Scientist: How does a nanobody grip a patch of exposed hydrophobic side chains and bare backbone, bordered by charges? That is the problem on ferrous iron transport protein A.

The target sequence is: MRLCEVEPGRSVRVKRITGGPVGRFMEMGLLPGTEVKVVKRAPLGDPIEVIVRGYRLSLRLEEAKYLEVE

The starting nanobody is: QVQLVETGGGSVQAGDSLTLSCAASERISSFYLLGWYRQVPGKEREPVAALLTSNDPTNYADSVEGRFTISRDNAKNTMYLRMSSLKPEDTAVYYCAAFRRSRSGELEAYWGQGTQVTVSS

In silico complex, binder last:
Amino acid sequence: MRLCEVEPGRSVRVKRITGGPVGRFMEMGLLPGTEVKVVKRAPLGDPIEVIVRGYRLSLRLEEAKYLEVE
Amino acid sequence: QVQLVETGGGSVQAGDSLTLSCAASERISSFYLLGWYRQVPGKEREPVAALLTSNDPTNYADSVEGRFTISRDNAKNTMYLRMSSLKPEDTAVYYCAAFRRSRSGELEAYWGQGTQVTVSS
């Protein structure tokens, strides 16, 4: 399952990074093994708001699609 | 095949320092991302430190920020985790990890076998 497919309110864990801006993911703490909570989606479905290590972050779906989660 | 071997684990007292080493069977600079993970029995393996090999920017878990330092030495094909001000809560099996882009662009993970770190109060 990709992070862009996770319903708001769920917590998931990053399994692998399948592409995309790895440097940006690392700066945000989105590493393999990191827990991520999906808080909400914008009205048009993009971006999504997530919590990583207690911090709120916005991710575009075009970025979130590269984060496989479980 | 990529092989990663951790060394430097052991038992120490709270407040001590310890440095872990991870020797790679290939050039350490050939990996895109390097990391150290730890695992306490009954919990998931968690990242504690990461380094991008392009210019060596780093990221740390909040619980180790300011106490742990990831680094690498290309000449020795080795990455390091210098751990200072150790706490009993740092007790875990520590794993080094290296990540390379595959043909599809996916990051492929390679793992060491782990080394035990035990911190007594």
């Amino acid at each position: 399952m990709r992070l862009c497919e996770v319903e708001p309110g769920r917590s998931v864990r990053v399994k692998r990074i399948t592409g995309g801006p790895v440097g940006r993911f690392m700066e945000m703490g989105l590493l393999p093994g990191t827990e991520v909570k999906v808080v909400k989606r914008a009205p048009l479905g993009d971006p999504i708001e997530v919590i990583v290590r207690g911090y709120r972050l916005s991710l575009r779906l075009e970025e979130a699609k590269y984060l496989e989660v479980e | 095949q990529v092989q990663l071997v951790e060394t430097g684990g052991g038992s120490v007292q709270a407040g001590d320092s310890l440095t872990l080493s991870c020797a790679a069977s290939e050039r350490i600079s050939s990996f895109y991302l390097l990391g150290w993970y730890r695992q306490v029995p009954g919990k998931e393996r968690e990242p504690v430190a990461a380094l991008l090999t392009s210019n060596d920017p780093t990221n740390y878990a909040d619980s180790v920020e300011g106490r742990f330092t990831i680094s690498r030495d290309n000449a020795k094909n080795t990455m390091y985790l210098r751990m200072s001000s150790l706490k009993p809560e740092d007790t875990a099996v520590y794993y080094c990890a290296a990540f390379r882009r595959s043909r599809s662009g996916e990051l492929e993970a390679y793992w060491g076998q782990g080394t035990q770190v035990t911190v007594s109060s």

Colleague: It has to cover the greasy surface while satisfying the polar groups. All structures and binding effects here are predictions rather than measurements. Numbering is sequential along each chain, not an antibody scheme. Each variant mutates the reference, the best binder so far.

Scientist: In CDR2, L52 rests on target M26. In CDR3, E106 forms a salt bridge with target R16 and touches T18. What happens to affinity with L52H+E106F?

Colleague: Predicted affinity falls sharply, and no reliable binding arrangement emerges. Losing the charge pair or putting a polar ring beside methionine could each be responsible.

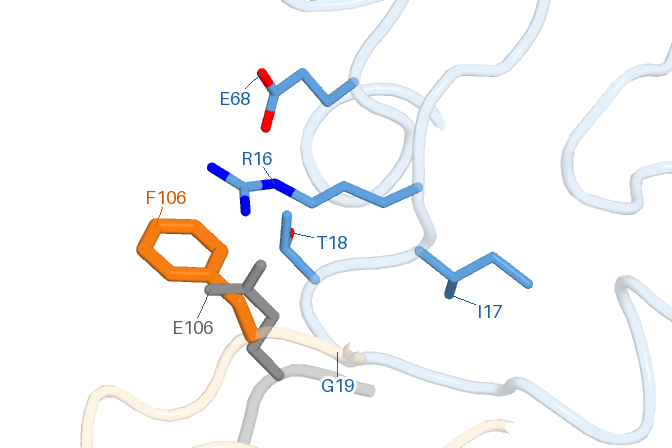
E106F near target R16 and T18, with the old side chain gray, the new one orange and target residues blue. These views use one predicted model apiece and draw its polar contacts as dashes; the text goes by what most predictions agree on, which may be fewer bonds.

Scientist: What consequence does L52V+E106Q have at those same contacts?

Colleague: Modelled binding becomes much weaker, with the binder's placement uncertain. Valine has less reach and glutamine has no charge, but their effects cannot be separated.

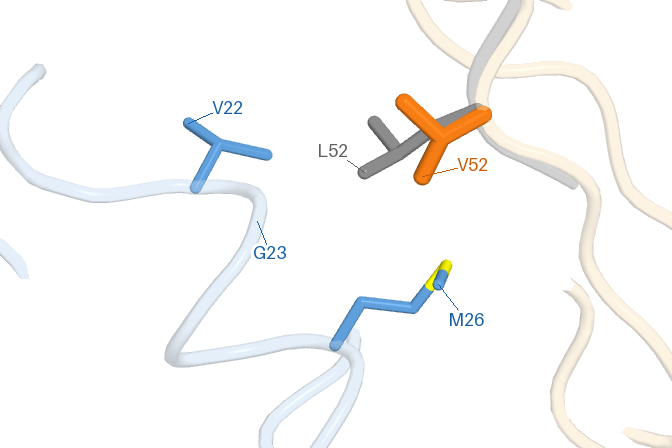
L52V overlaid on the reference pose, near target V22, G23 and M26.

Scientist: L107 in CDR3 lies against target I17 and V22, and hydrogen-bonds to I17 backbone to backbone. Rate L52Y+L107Y, which also alters the contact with target M26.

Colleague: Strongly negative, by prediction, with no convincing complex. Tyrosine may be too bulky at either position.

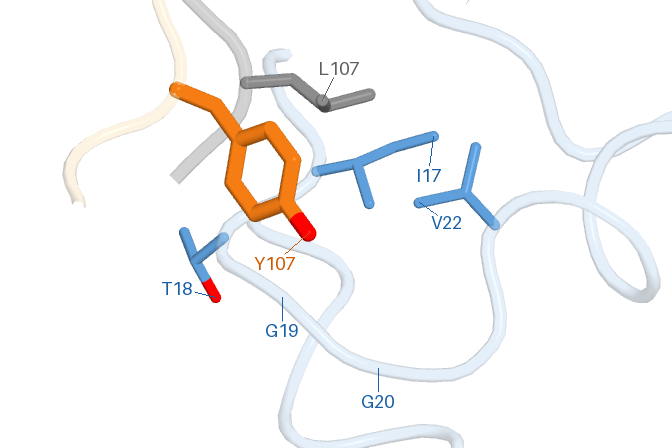
L107Y overlaid on the reference pose, near target I17 and V22.

Scientist: T53 in CDR2 makes no steady target contact. Does T53V outperform the reference?

Colleague: No, it is predicted to underperform. Valine makes no lasting contact either, and binder A50 loses touch with target M26, suggesting an indirect effect on loop shape.

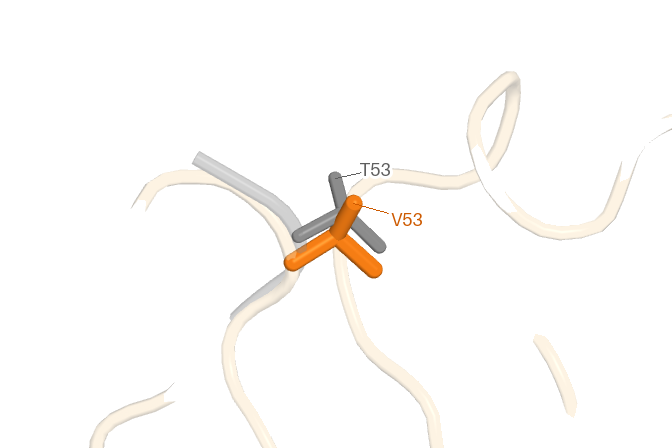
T53V, with no target residue close enough to draw.

Scientist: In CDR2, A50 sits against target M26 and L31, while T58 only grazes M26. Does A50D+T58V help or hurt?

Colleague: It hurts predicted binding badly, leaving no dependable pose. Burying a carboxylate against hydrophobic side chains is a plausible cause, though T58V may contribute.

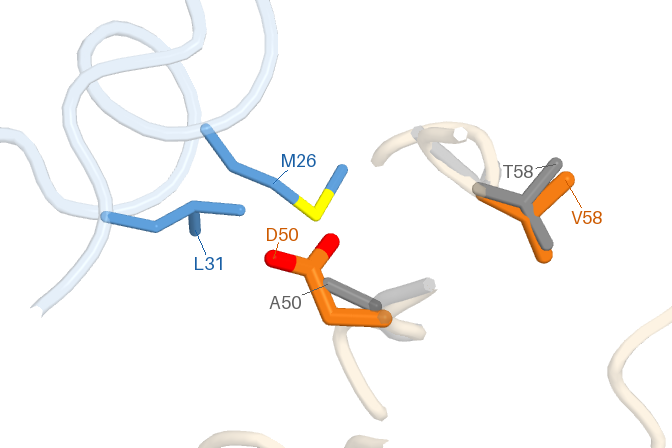
A50D+T58V overlaid on the reference pose, beside target M26 and L31.

Scientist: G105 in CDR3 brushes target T18 and G19. What happens to affinity with G105R?

Colleague: Computed affinity drops steeply, and the pose is unresolved. The loop may need glycine's small size or backbone freedom.

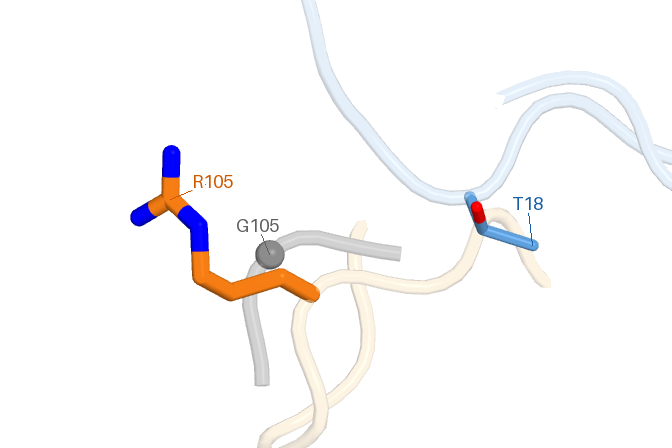
G105R beside target T18.

Scientist: What does L107F alone do to binding, given that leucine's contact with target I17 and V22?

Colleague: Binding is expected to become far weaker, with no trustworthy placement. Phenylalanine is also hydrophobic, so shape probably matters here.

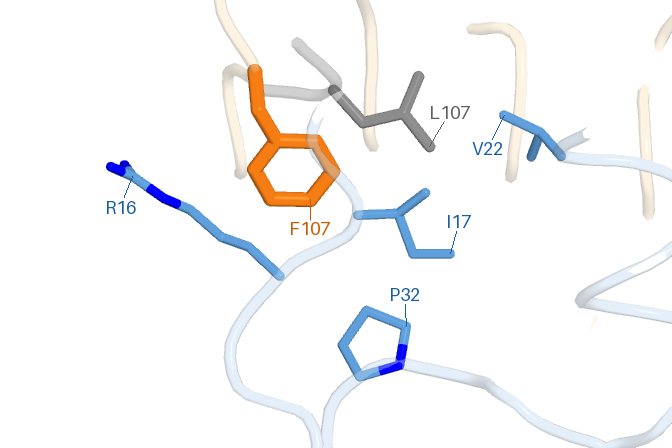
L107F among target R16, I17, V22 and P32.

Scientist: Rate T58L, at the threonine that skims target M26.

Colleague: Very negative, most likely, as the prediction finds no clear pose. So faint a contact does not explain that; threonine may support the binder's local structure.

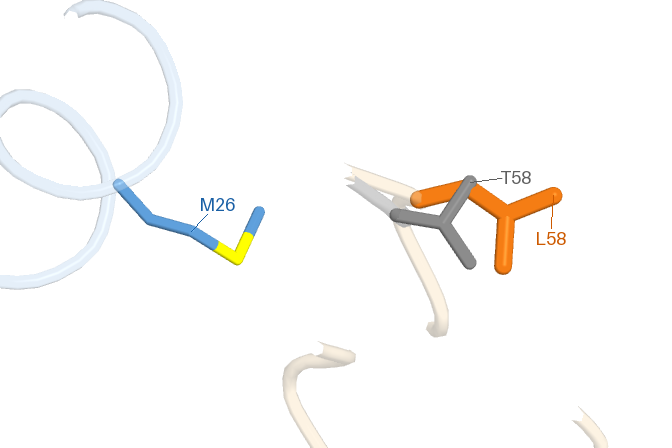
T58L overlaid on the reference pose, near target M26.

Scientist: P57 in CDR2 leans on target M26. Does P57I beat the reference?

Colleague: No, its predicted binding is weaker. Isoleucine still touches that methionine, so the cost may lie in losing proline's rigidity.

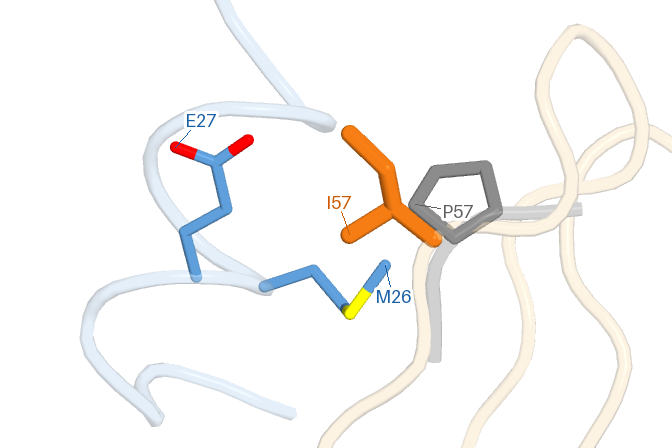
P57I beside target M26 and E27.

Scientist: E106Y+L107G replaces the side chains meeting target R16, T18, I17 and V22. Does it help or hurt?

Colleague: It hurts greatly in the model, and no credible complex forms. Removing both the charge pair and leucine's packing probably loosens CDR3's hold. The starting design remains the reference.

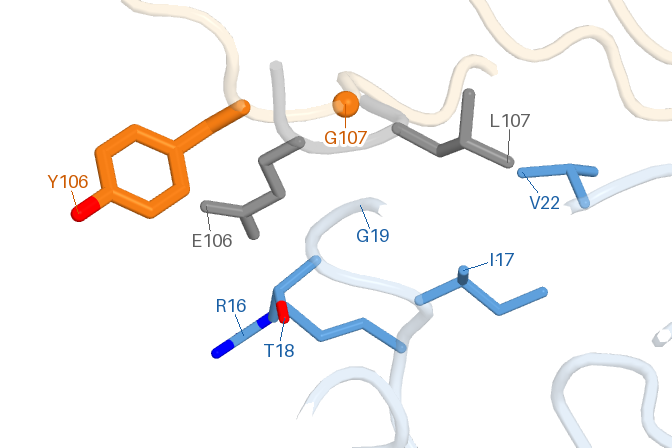
E106Y+L107G overlaid on the reference pose, near target R16, I17 and V22.

Scientist: Binder P57 touches target M26, while A109 in CDR3 has no steady partner. What happens to affinity with P57K+A109P?

Colleague: Predicted affinity rises, and this becomes the reference. K57 forms a salt bridge with target E27. Binder L52 gains contact with target G23, and binder N59 a hydrogen bond to E27's backbone. Lysine offers a charge pairing that isoleucine cannot, but P109, still without steady target contact, might stiffen CDR3, so neither mutation earns sole credit.

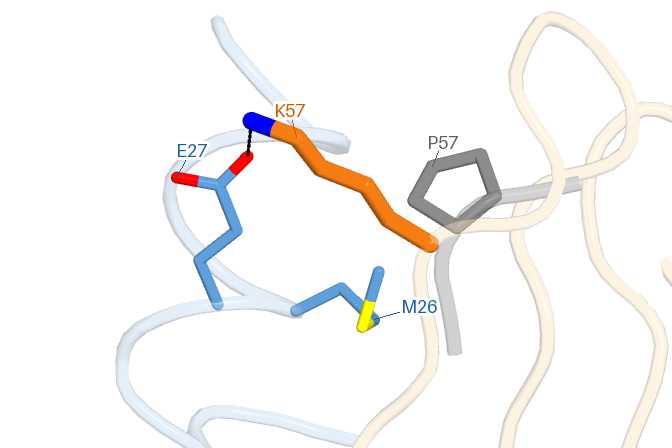
P57K beside target M26 and E27.

Scientist: Y32 in CDR1 rests against target V22. What consequence does Y32D have?

Colleague: Modelled binding becomes stronger, so Y32D joins P57K+A109P in the reference. Aspartate has no persistent target contact, which leaves the gain unexplained.

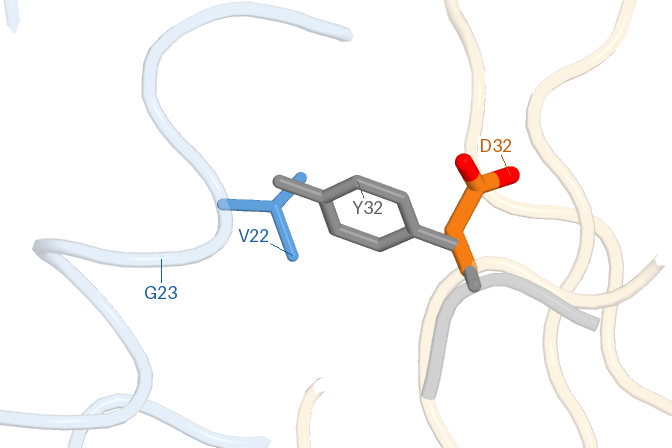
Y32D near target V22 and G23.

Scientist: F99 in CDR3 lies on target P32, and binder T58 grazes target M26. Rate T58V+F99P.

Colleague: Strongly negative for predicted affinity. V58 still grazes the methionine, but P99 loses hold of the target and the binder shifts. Framework Y37 loses its hydrogen bond to target P32's backbone, and binder E106 parts from target R16 and T18. Losing the ring or distorting the backbone could explain this, although T58V is not cleared.

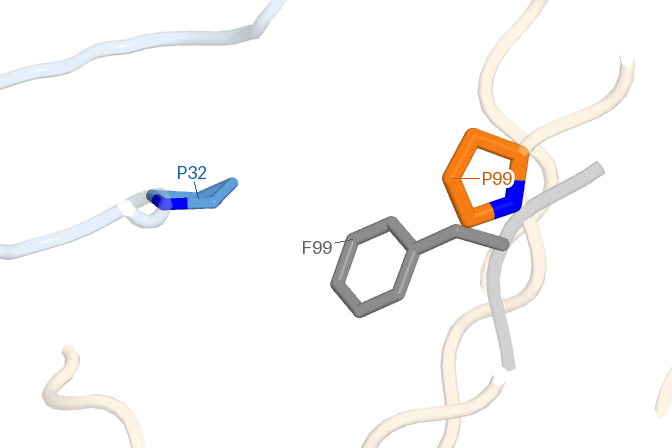
F99P near target P32.

Scientist: N59 in CDR2 touches target M26 and hydrogen-bonds to target R53 and the backbone of M26 and E27. Binder A50 meets target M26 and L31. Does A50E+N59Q outperform the reference?

Colleague: No, it is predicted to fall far short, with no reliable pose. As with A50D, an acid probably suits this hydrophobic spot poorly, and the longer amide may add to the cost.

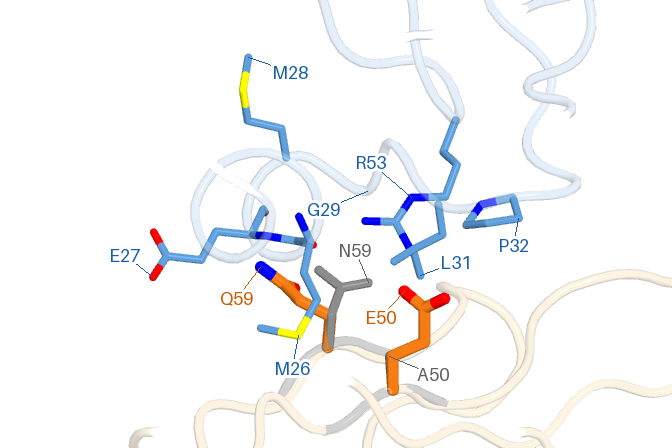
A50E+N59Q overlaid on the reference pose, near target M26, E27, L31 and R53.

Scientist: N59Q+L107Y changes that same asparagine and the leucine against target I17 and V22. Does it help or hurt?

Colleague: It hurts computed binding severely. Q59 keeps the backbone hydrogen bonds but loses target R53. Y107 keeps leucine's contacts and adds target G19. Elsewhere, framework P47 leaves target L31, and binder R101 loses its hydrogen bond to target G20's backbone. Either larger side chain might push neighbouring contacts apart.

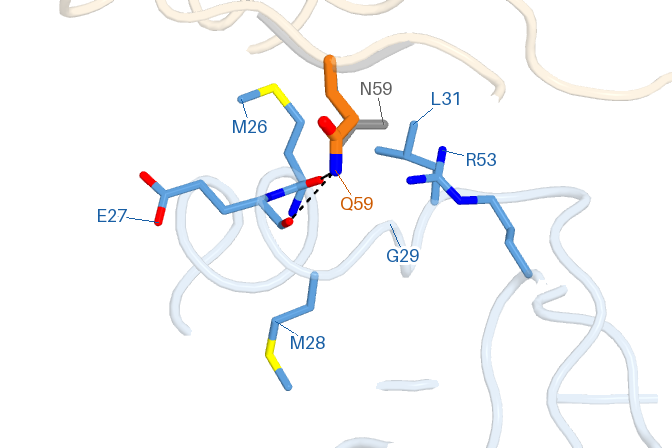
N59Q near target M26, E27 and R53.

Scientist: In the reference, CDR3's R101 has that hydrogen bond to target G20. What happens to affinity with R101F?

Colleague: Predicted affinity falls. The ring settles against target G19 and V22, while binder L107 loses contact with V22. The new packing apparently cannot repay the lost hydrogen bond and leucine contact.

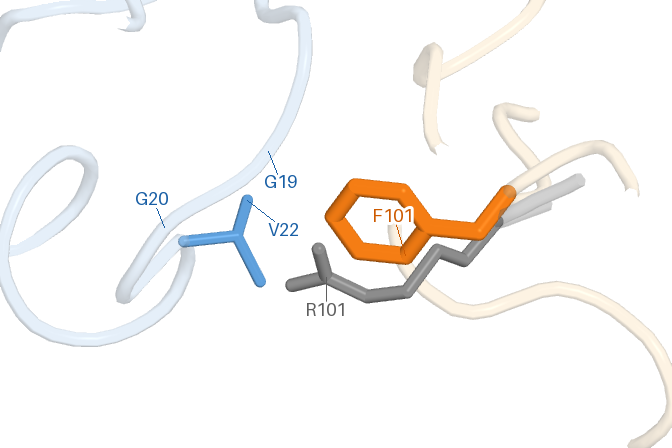
R101F near target G19, G20 and V22.

Scientist: Which design comes out best overall?

Colleague: The one carrying Y32D+P57K+A109P, predicted to bind far better than the start, with a confidently modelled interface.

Its sequence is: QVQLVETGGGSVQAGDSLTLSCAASERISSFDLLGWYRQVPGKEREPVAALLTSNDKTNYADSVEGRFTISRDNAKNTMYLRMSSLKPEDTAVYYCAAFRRSRSGELEPYWGQGTQVTVSS

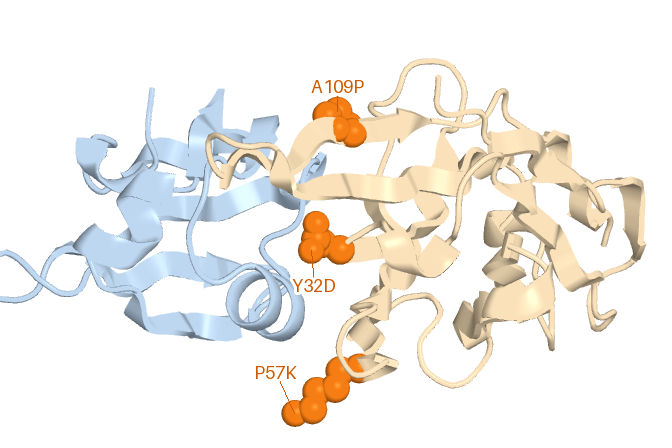
The whole final complex, target pale blue and binder pale orange, with the Y32D, P57K and A109P side chains as orange spheres.

Scientist: What does this target want from a binder?

Colleague: The predictions favor closely fitted hydrophobic contacts: binder A50 and L52 against target M26, P47 against target L31, Y37 and F99 against target P32, and L107 against target I17 and V22. Around these, they favor polar groups of suitable reach: asparagine at 59 for target R53 and nearby backbone, arginine at 101 for target G20's backbone, and glutamate at 106 for target R16. They also favor lysine at 57 facing target E27, assessed only together with proline at 109, and aspartate over tyrosine at 32.

They argue against aromatics at binder positions 101 and 107, arginine at 105, isoleucine at 57, and hydrophobic replacements for T53 or T58. Acids at 50, glutamine at 59 and replacements at 52, 99 or 106 also look unfavorable, though that evidence comes only from paired mutations.